User: The target is a DNA-binding helix-turn-helix protein from Coriobacteriia.

Target sequence: MKLAIQQMRKKMRISQTEFAERIGVSLRTVGSWERGESVPSAEQIWNCAVVLGCSPNEILCWDDERPHEDSGEHLTSEEREIVGCYRESTFERKKSLMQTARDSADMSKEMAKRSVSATKKLKVI

Starting minibinder: SITEEEEGLSPAEREALRAAKRRIRFRLLTQLIAWMREQIETGKMTSPEAYEFFAEPLERAAYLKRAMQ

Here is the predicted structure of the unmutated complex.
């Protein structure tokens, strides 16, 4: 089974030799991974993600996943669209999207606290 | 779409190949999550570092587990 190691390495314009040095494995080991003759260990997958500047998901080839039958109960159409945009984004863009999402959630929690407080004031009247 | 490995396979053979790949990916994700938790527990990795790299794998592992029923 081939992982996305060769694709991501070539995208970064890193030779197999340089990649092997950065990971701390032999050139033969990198070749074996890229030909699908072996799979890296958990620590080796982590090291690959660090060197390639990508997530472990990108290395594990999640793009082969079929659309899941997840019920509409979990995600709205808008939420599915956001997930789709996230999945198509580069690693750096994914980080930016996550920061924006976290900031939005934090702001919404603060607004909810203010609404509860305002409701309590009105109740005193 | 059909991959090069799937060319010339029956629909049943294609599904069997895809299922086998999902099992391997699930095993690798599970091993990554376990390794990451060990690094945090032993102080070799901080939670923010692990969260940044592994938050999405946890969701993927849960999804694959449901899909493999």
């Amino acid at each position: 089974m081939k992982l996305a190691i060769q694709q991501m390495r070539k995208k970064m314009r890193i030779s197999q030799t340089e990649f092997a040095e950065r990971i701390g494995v032999s050139l033969r080991t990198v070749g074996s991974w890229e030909r699908g003759e072996s799979v890296p260990s958990a620590e080796q997958i982590w090291n690959c993600a660090v060197v390639l500047g990508c997530s472990p998901n990108e290395i594990l080839c999640w793009d082969d996943e079929r659309p899941h039958e997840d019920s509409g109960e979990h995600l709205t159409s808008e939420e599915r669209e956001i997930v789709g945009c996230y999945r198509e984004s580069t690693f750096e863009r994914k980080k930016s999207l996550m920061q924006t999402a976290r900031d939005s959630a934090d702001m919404s929690k603060e607004m909810a606290k203010r609404s509860v407080s305002a409701t309590k004031k009105l109740k005193v009247i | 779409s059909i991959t090069e490995e799937e060319e010339g396979l029956s629909p049943a053979e294609r599904e069997a190949l895809r299922a086998a790949k999902r099992r391997i990916r699930f095993r690798l994700l599970t091993q990554l999550i376990a390794w990451m938790r060990e690094q945090i527990e032993t102080g070799k990795m901080t939670s923010p570092e692990a969260y940044e790299f592994f938050a999405e794998p946890l969701e993927r592992a849960a999804y694959l587990k449901r899909a493999m029923q």

Model: Every structure, gain, loss and neutral effect described here is a computational estimate, not a measurement.

User: Does the binder mutant Pro57Val retain, exceed or fall short of the starting design's binding?

Model: It is predicted to far exceed it, and becomes the parent for further mutations. Pro57, in the binder's second helix, rests against target Pro56 and Asn57. Valine only grazes them, while binder Phe53 gains contact with target Ser55. The benefit may come from the backbone, since valine restores the amide hydrogen that proline denies a helix.

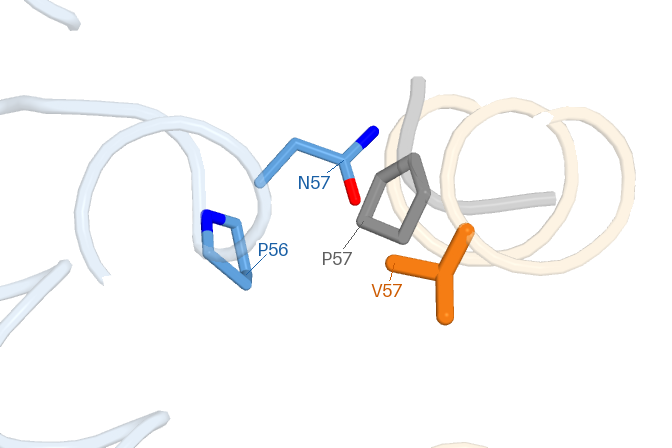
Pro57Val beside target Pro56 and Asn57, with the old side chain gray, the new one orange and target residues blue. In every panel, a dashed line is a polar contact in that particular model; the description keeps to bonds found in a majority of the models.

User: Gain, loss or no change from Phe53Glu?

Model: Essentially no predicted change, so the parent stays. In a shifted pose, glutamate keeps the ring's contacts with target Trp46, Ser55 and Pro56, loses Phe91 and hydrogen-bonds to Ser55. An aromatic ring seems dispensable here.

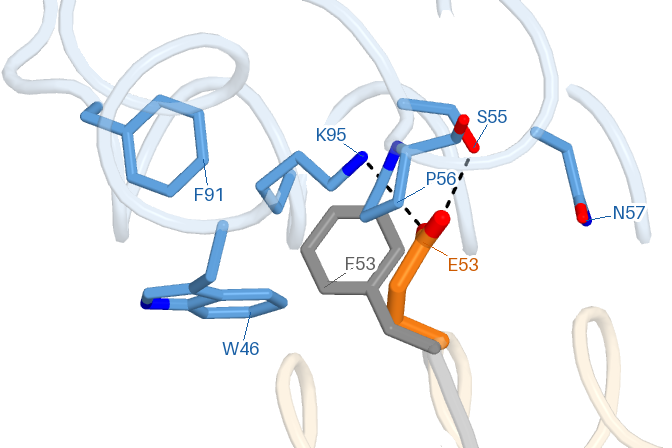
Phe53Glu with target Trp46, Ser55, Pro56 and Phe91.

User: Do Ile24Gln, Leu28Phe, Glu56Arg and Arg60Met together favour binding or disfavour it?

Model: They strongly disfavour it in the prediction, which finds no reliable pose. In the parent, the two first-helix residues cover target Met1, Val39 and Leu60, while the second-helix pair meets target Asn57 and Trp62. No single mutation can be blamed.

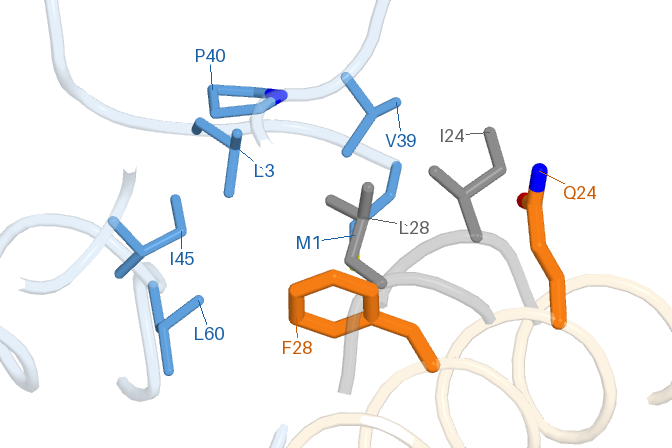
Leu28Phe and Ile24Gln with target Met1, Leu3, Val39 and Leu60.

User: Is Arg60Pro likely to gain or lose affinity?

Model: It is expected to lose affinity. Arginine lies against target Asn57 and Trp62, whereas proline only brushes Asn57 and probably distorts the second helix. New contacts from binder Arg22 and Arg25 to target Glu65 do not appear to compensate.

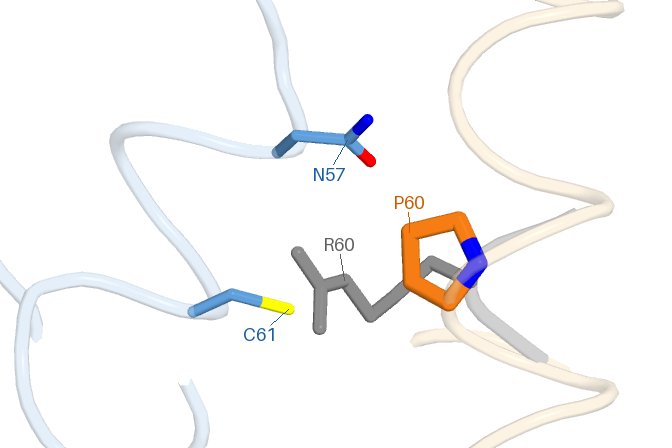
Arg60Pro with target Asn57 and Cys61.

User: I wonder how Leu28Met affects recognition of the target.

Model: Predicted recognition looks essentially the same. Methionine keeps this first-helix position against target Val39 and Leu60 and also reaches Leu3, while binder Arg22 forms a salt bridge with target Glu65. Either hydrophobic side chain seems to suit the patch, and the parent keeps leucine.

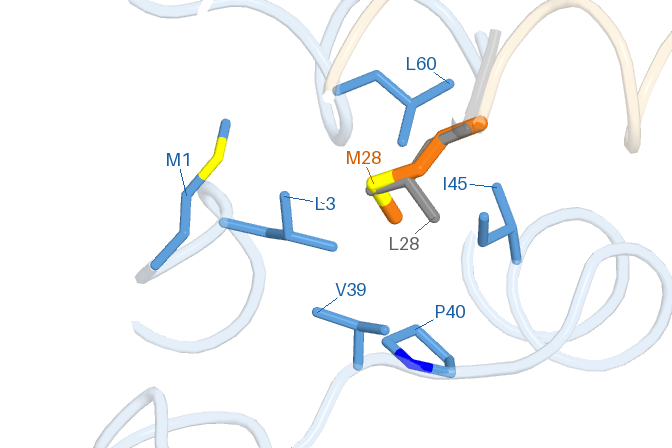
Leu28Met with target Leu3, Val39 and Leu60.

User: Does the Arg22Asn mutant hold onto the target as well as the parent?

Model: Yes, about as well in the model, though it is not carried forward. This first-helix arginine has no consistent partner, and asparagine only skims target Glu65.

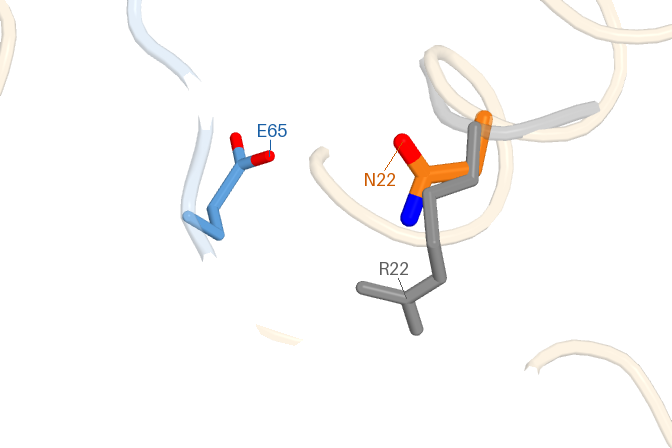
Arg22Asn with target Glu65.

User: Does a mutant with Lys21Leu, Glu56Gln, Arg60Gln and Tyr63Trp retain, exceed or fall short of the parent's binding?

Model: It is predicted to fall short. Binder Leu21 still touches target Met1, and Gln56 keeps the backbone hydrogen bond with target Asn57 while adding one to Ser55. Binder Gln60 keeps target Asn57 but loses Trp62. Binder position 63, previously free, now meets target Glu65, Arg66 and Pro67. The pose shifts, and the cause of the loss is unresolved: added contacts need not mean a better fit.

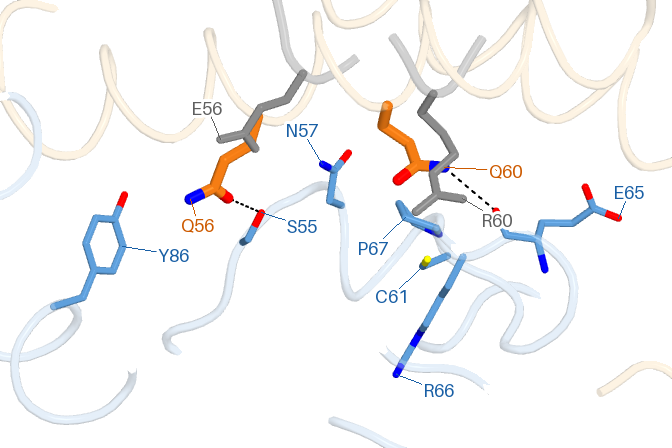
Arg60Gln and Glu56Gln with target Ser55, Asn57 and nearby residues.

User: Gain, loss or no change from Gln31Glu with Phe53Ala?

Model: A predicted gain, making this the new parent. Position 31, in the first helix, hardly reaches target Ala42 before or after. Binder Ala53 keeps target Trp46 and Pro56 but gives up Ser55 and Phe91. A small side chain may sit more comfortably there, though neither mutation is tested alone.

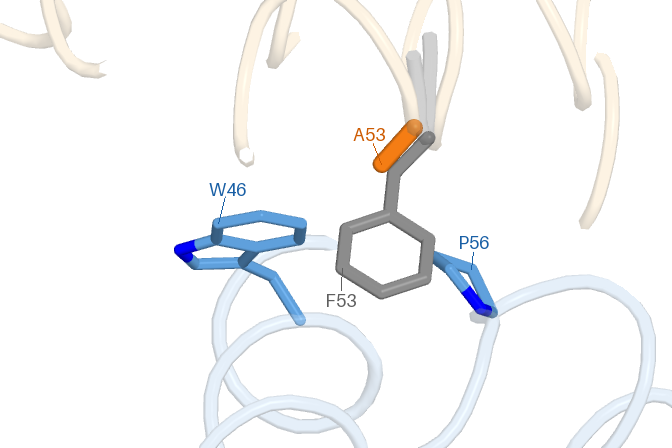
Phe53Ala with target Trp46 and Pro56.

User: Do Lys21Tyr, Arg25Tyr, Ala50Met and Arg66Trp favour binding or disfavour it?

Model: They heavily disfavour predicted binding, leaving no trustworthy placement. In the parent, Lys21 touches target Met1, Ala50 touches target Trp46, and Arg66 has no regular partner. Binder Arg25 meets target Met1 and Trp62 and hydrogen-bonds to the backbone of Leu60 and Cys61. Losing those bonds or crowding the surface could each contribute.

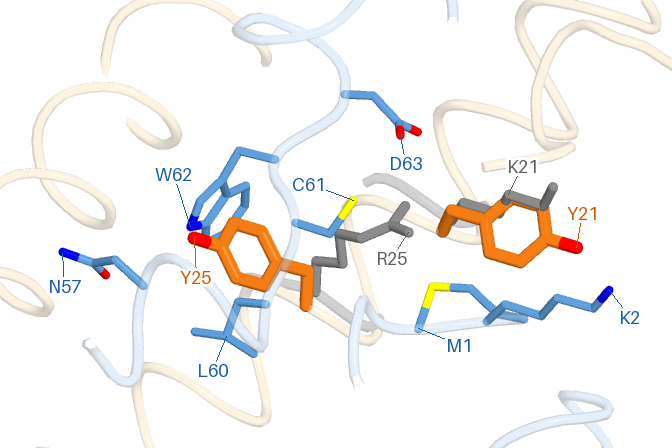
Arg25Tyr and Lys21Tyr with target Met1, Leu60, Cys61 and Trp62.

User: Assess whether Trp35Arg is likely to gain or lose affinity.

Model: It is expected to lose a great deal. This first-helix tryptophan lies across target Ala42, Glu43 and Trp46. Arginine keeps only Glu43, forming a salt bridge. The pose moves, and binder Leu32 trades target Ala42 for Trp46, which binder Ala50 no longer reaches. A charge pair apparently cannot replace broad aromatic packing.

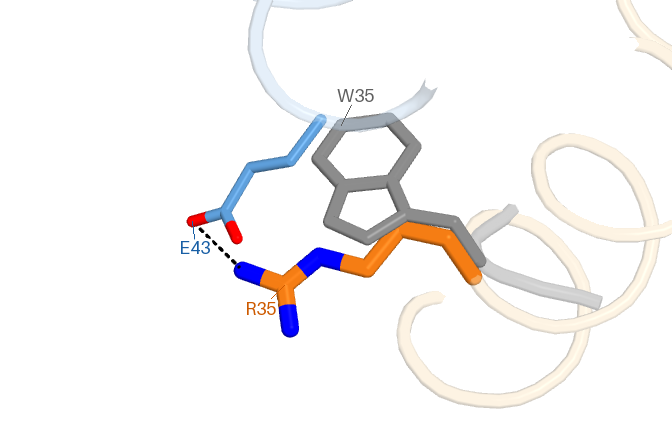
Trp35Arg with target Glu43.

User: How does Ala34Pro affect recognition of the target?

Model: Modelled recognition suffers badly. Neither residue has a lasting target contact, so contacts do not explain it. Proline probably disrupts the first helix right beside binder Trp35.

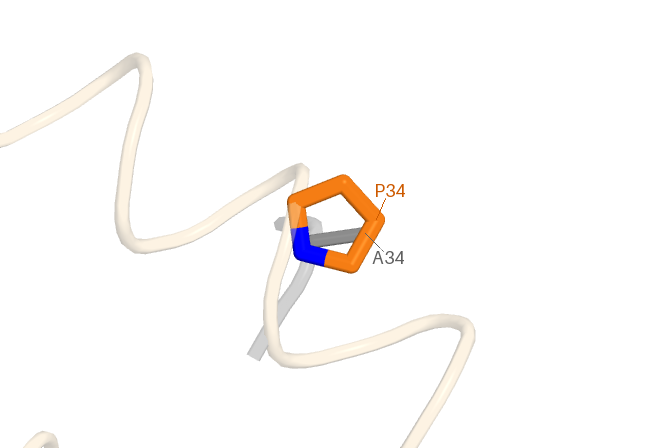
Ala34Pro, with no target residue close enough to be drawn.

User: With Met36Val and Glu56Asn, does the binder hold on as well as before?

Model: No, it is predicted to hold on far less well. Valine, like methionine, touches target Trp46 from the first helix. Asparagine keeps the backbone hydrogen bond with target Asn57 but loses the bond to Ser55, and binder Ala53 leaves target Pro56. Shorter, branched valine may fit less well, but the two effects cannot be separated.

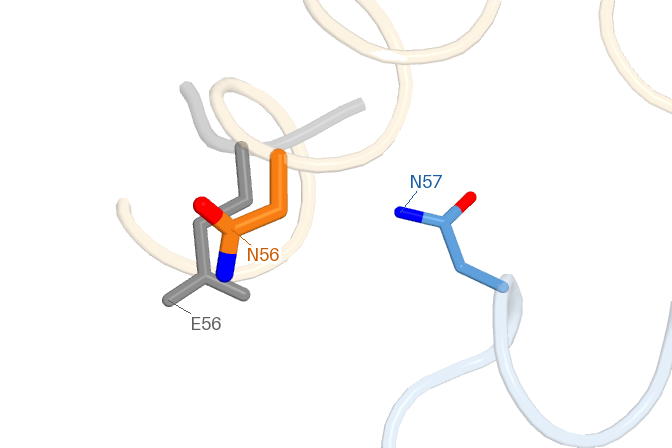
Glu56Asn with target Asn57.

User: Determine whether Arg25Val with Val57His retains, exceeds or falls short of the parent's binding.

Model: Its computed binding falls far short. Binder Val25 keeps target Met1 but loses Trp62 and the hydrogen bonds to the Leu60 and Cys61 backbone. In a changed pose, binder His57 stays on target Pro56 and bonds to Asn57, while binder Glu56 loses its own bond there. Valine's inability to make arginine's bonds is a plausible cause, though histidine may share the blame.

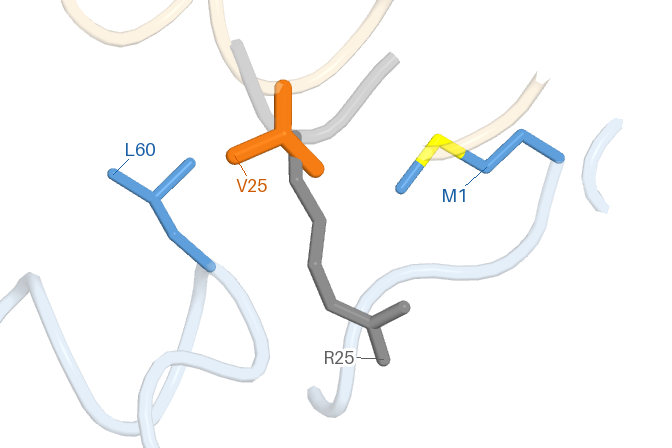
Arg25Val with target Met1 and Leu60.

User: Gain, loss or no change from Trp35Lys with Arg60Leu?

Model: A large predicted loss, with no convincing arrangement of the complex. The parent's tryptophan covers target Ala42, Glu43 and Trp46, and its arginine meets target Asn57 and Trp62. Given Trp35Arg, removing the ring could be enough to explain this.

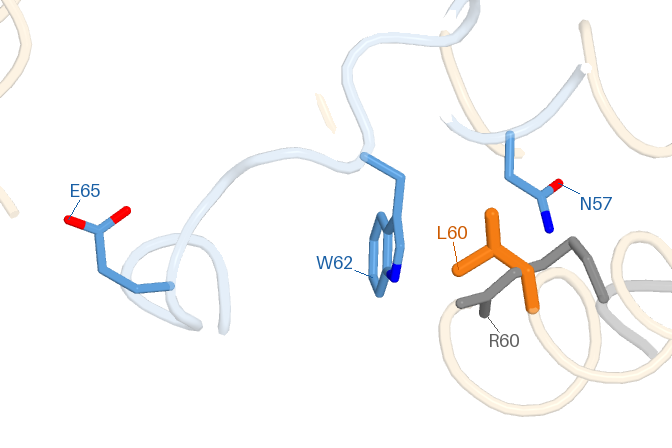
Arg60Leu with target Asn57, Trp62 and Glu65.

User: Do Phe26Met and Glu56Asp favour binding or disfavour it?

Model: Neither, the prediction suggests, and the parent stays. Methionine reaches target Trp62 from a previously unengaged first-helix position. Aspartate keeps the backbone hydrogen bond with target Asn57 and drops the bond to Ser55, which therefore looks expendable unless methionine offsets it.

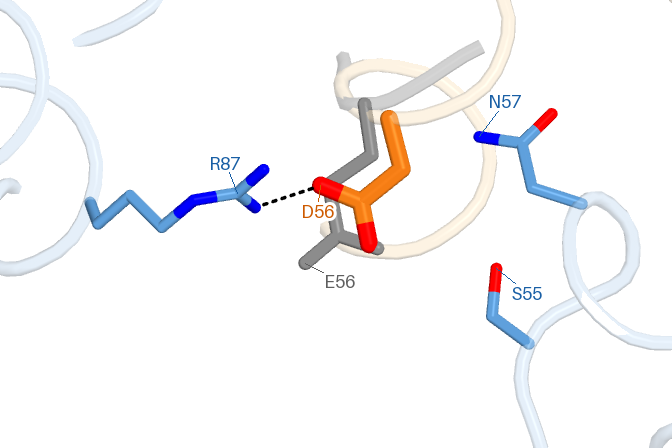
Glu56Asp with target Ser55, Asn57 and Arg87.

User: Is a mutant with Ile2Leu, Phe26His, Leu58Gln and Arg60Gln likely to gain or lose affinity?

Model: It is expected to gain affinity, and becomes the parent. Binder positions 2, 26 and 58, in the opening loop, first helix and second helix respectively, have no stable target contact before or after. Binder Gln60 keeps target Asn57, but both it and Arg25 lose target Trp62. These contacts do not explain the gain. Arg60Gln also appears in an earlier losing mutant, so its own effect is unknown.

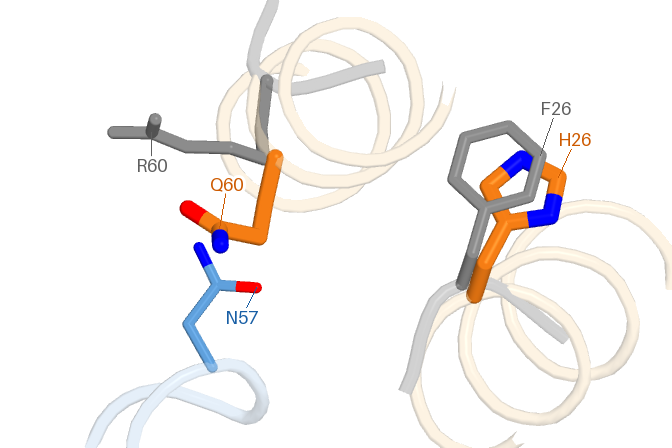
Arg60Gln and Phe26His with target Asn57.

User: I wonder what Glu5His and Leu32Thr do to recognition.

Model: It looks much the same in the model, so neither is kept. Histidine brings an unengaged loop position just within reach of target Asp64. Binder Leu32, in the first helix, sits against target Ala42 and Pro56, while threonine lightly touches those, Ile45 and Leu60. The pose adjusts, perhaps making up for the looser packing.

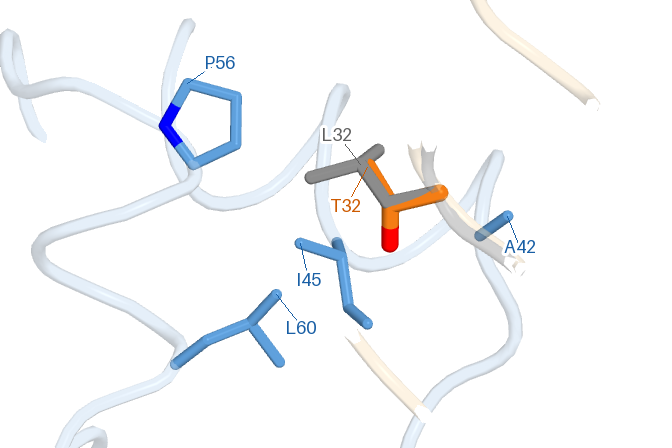
Leu32Thr with target Ala42, Ile45, Pro56 and Leu60.

User: Does Trp35Phe hold onto the target as well as the parent?

Model: No, its predicted hold is weaker. Phenylalanine still meets target Ala42, Glu43 and Trp46, but the pose shifts. The smaller ring probably covers this surface less fully than tryptophan.

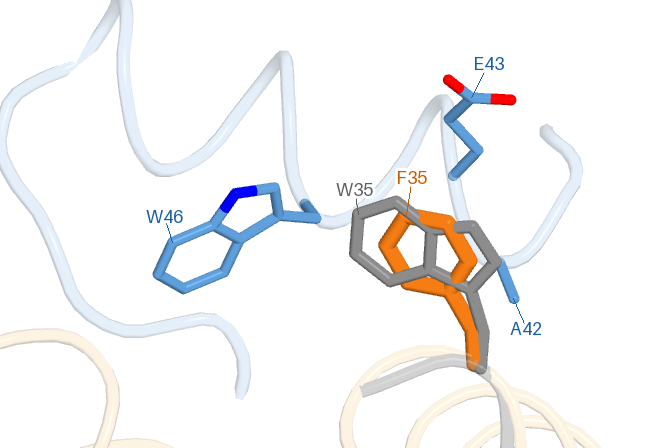
Trp35Phe with target Ala42, Glu43 and Trp46.

User: Does Ile24Thr retain, exceed or fall short of the parent's binding?

Model: It is predicted to retain it, and the parent stays. Both residues touch target Met1 from the first helix, suggesting this contact tolerates a smaller, more polar side chain.

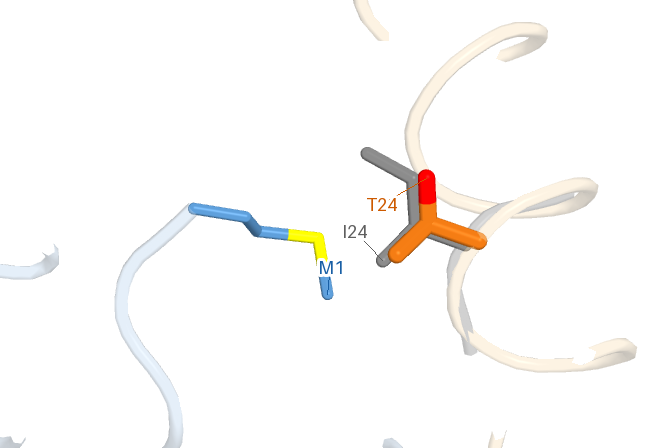
Ile24Thr with target Met1.

User: Which design is best overall, and what does this target want from a binder?

Model: The best combines Pro57Val, then Gln31Glu and Phe53Ala, then Ile2Leu, Phe26His, Leu58Gln and Arg60Gln. It is predicted to bind far better than the start, with a confidently modelled interface.

Final sequence: SLTEEEEGLSPAEREALRAAKRRIRHRLLTELIAWMREQIETGKMTSPEAYEAFAEVQEQAAYLKRAMQ

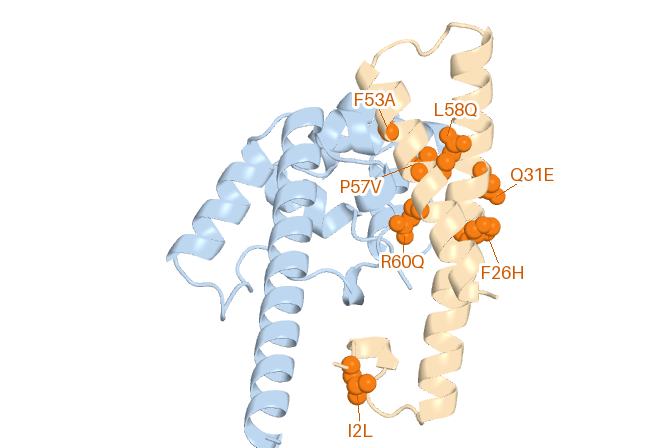
The final complex, with the target pale blue, the binder pale orange and side chains that differ from the start as orange spheres.

The predictions favour a largely hydrophobic face edged with polar contacts. Binder Trp35 has the clearest support, with tryptophan preferred even to phenylalanine. It surrounds target Trp46 together with binder Met36, Met45, Ala50 and Ala53. Binder Leu28, Leu29, Leu32 and Val57 cover target Val39, Ala42, Pro56 and Leu60, while binder Lys21 and Ile24 meet target Met1.

For polar contacts, binder Arg25 supplies a long hydrogen-bond donor to the target's Leu60 backbone, binder Glu56 and Gln60 engage target Asn57, and binder Glu52 forms a salt bridge with target Lys95.

The modelled binder tolerates threonine at 24 and methionine at 28, and needs no ring at 53. The predictions favour avoiding proline at helical positions 34, 57 and 60, positive charge in place of Trp35 and, less certainly, any replacement of Arg25.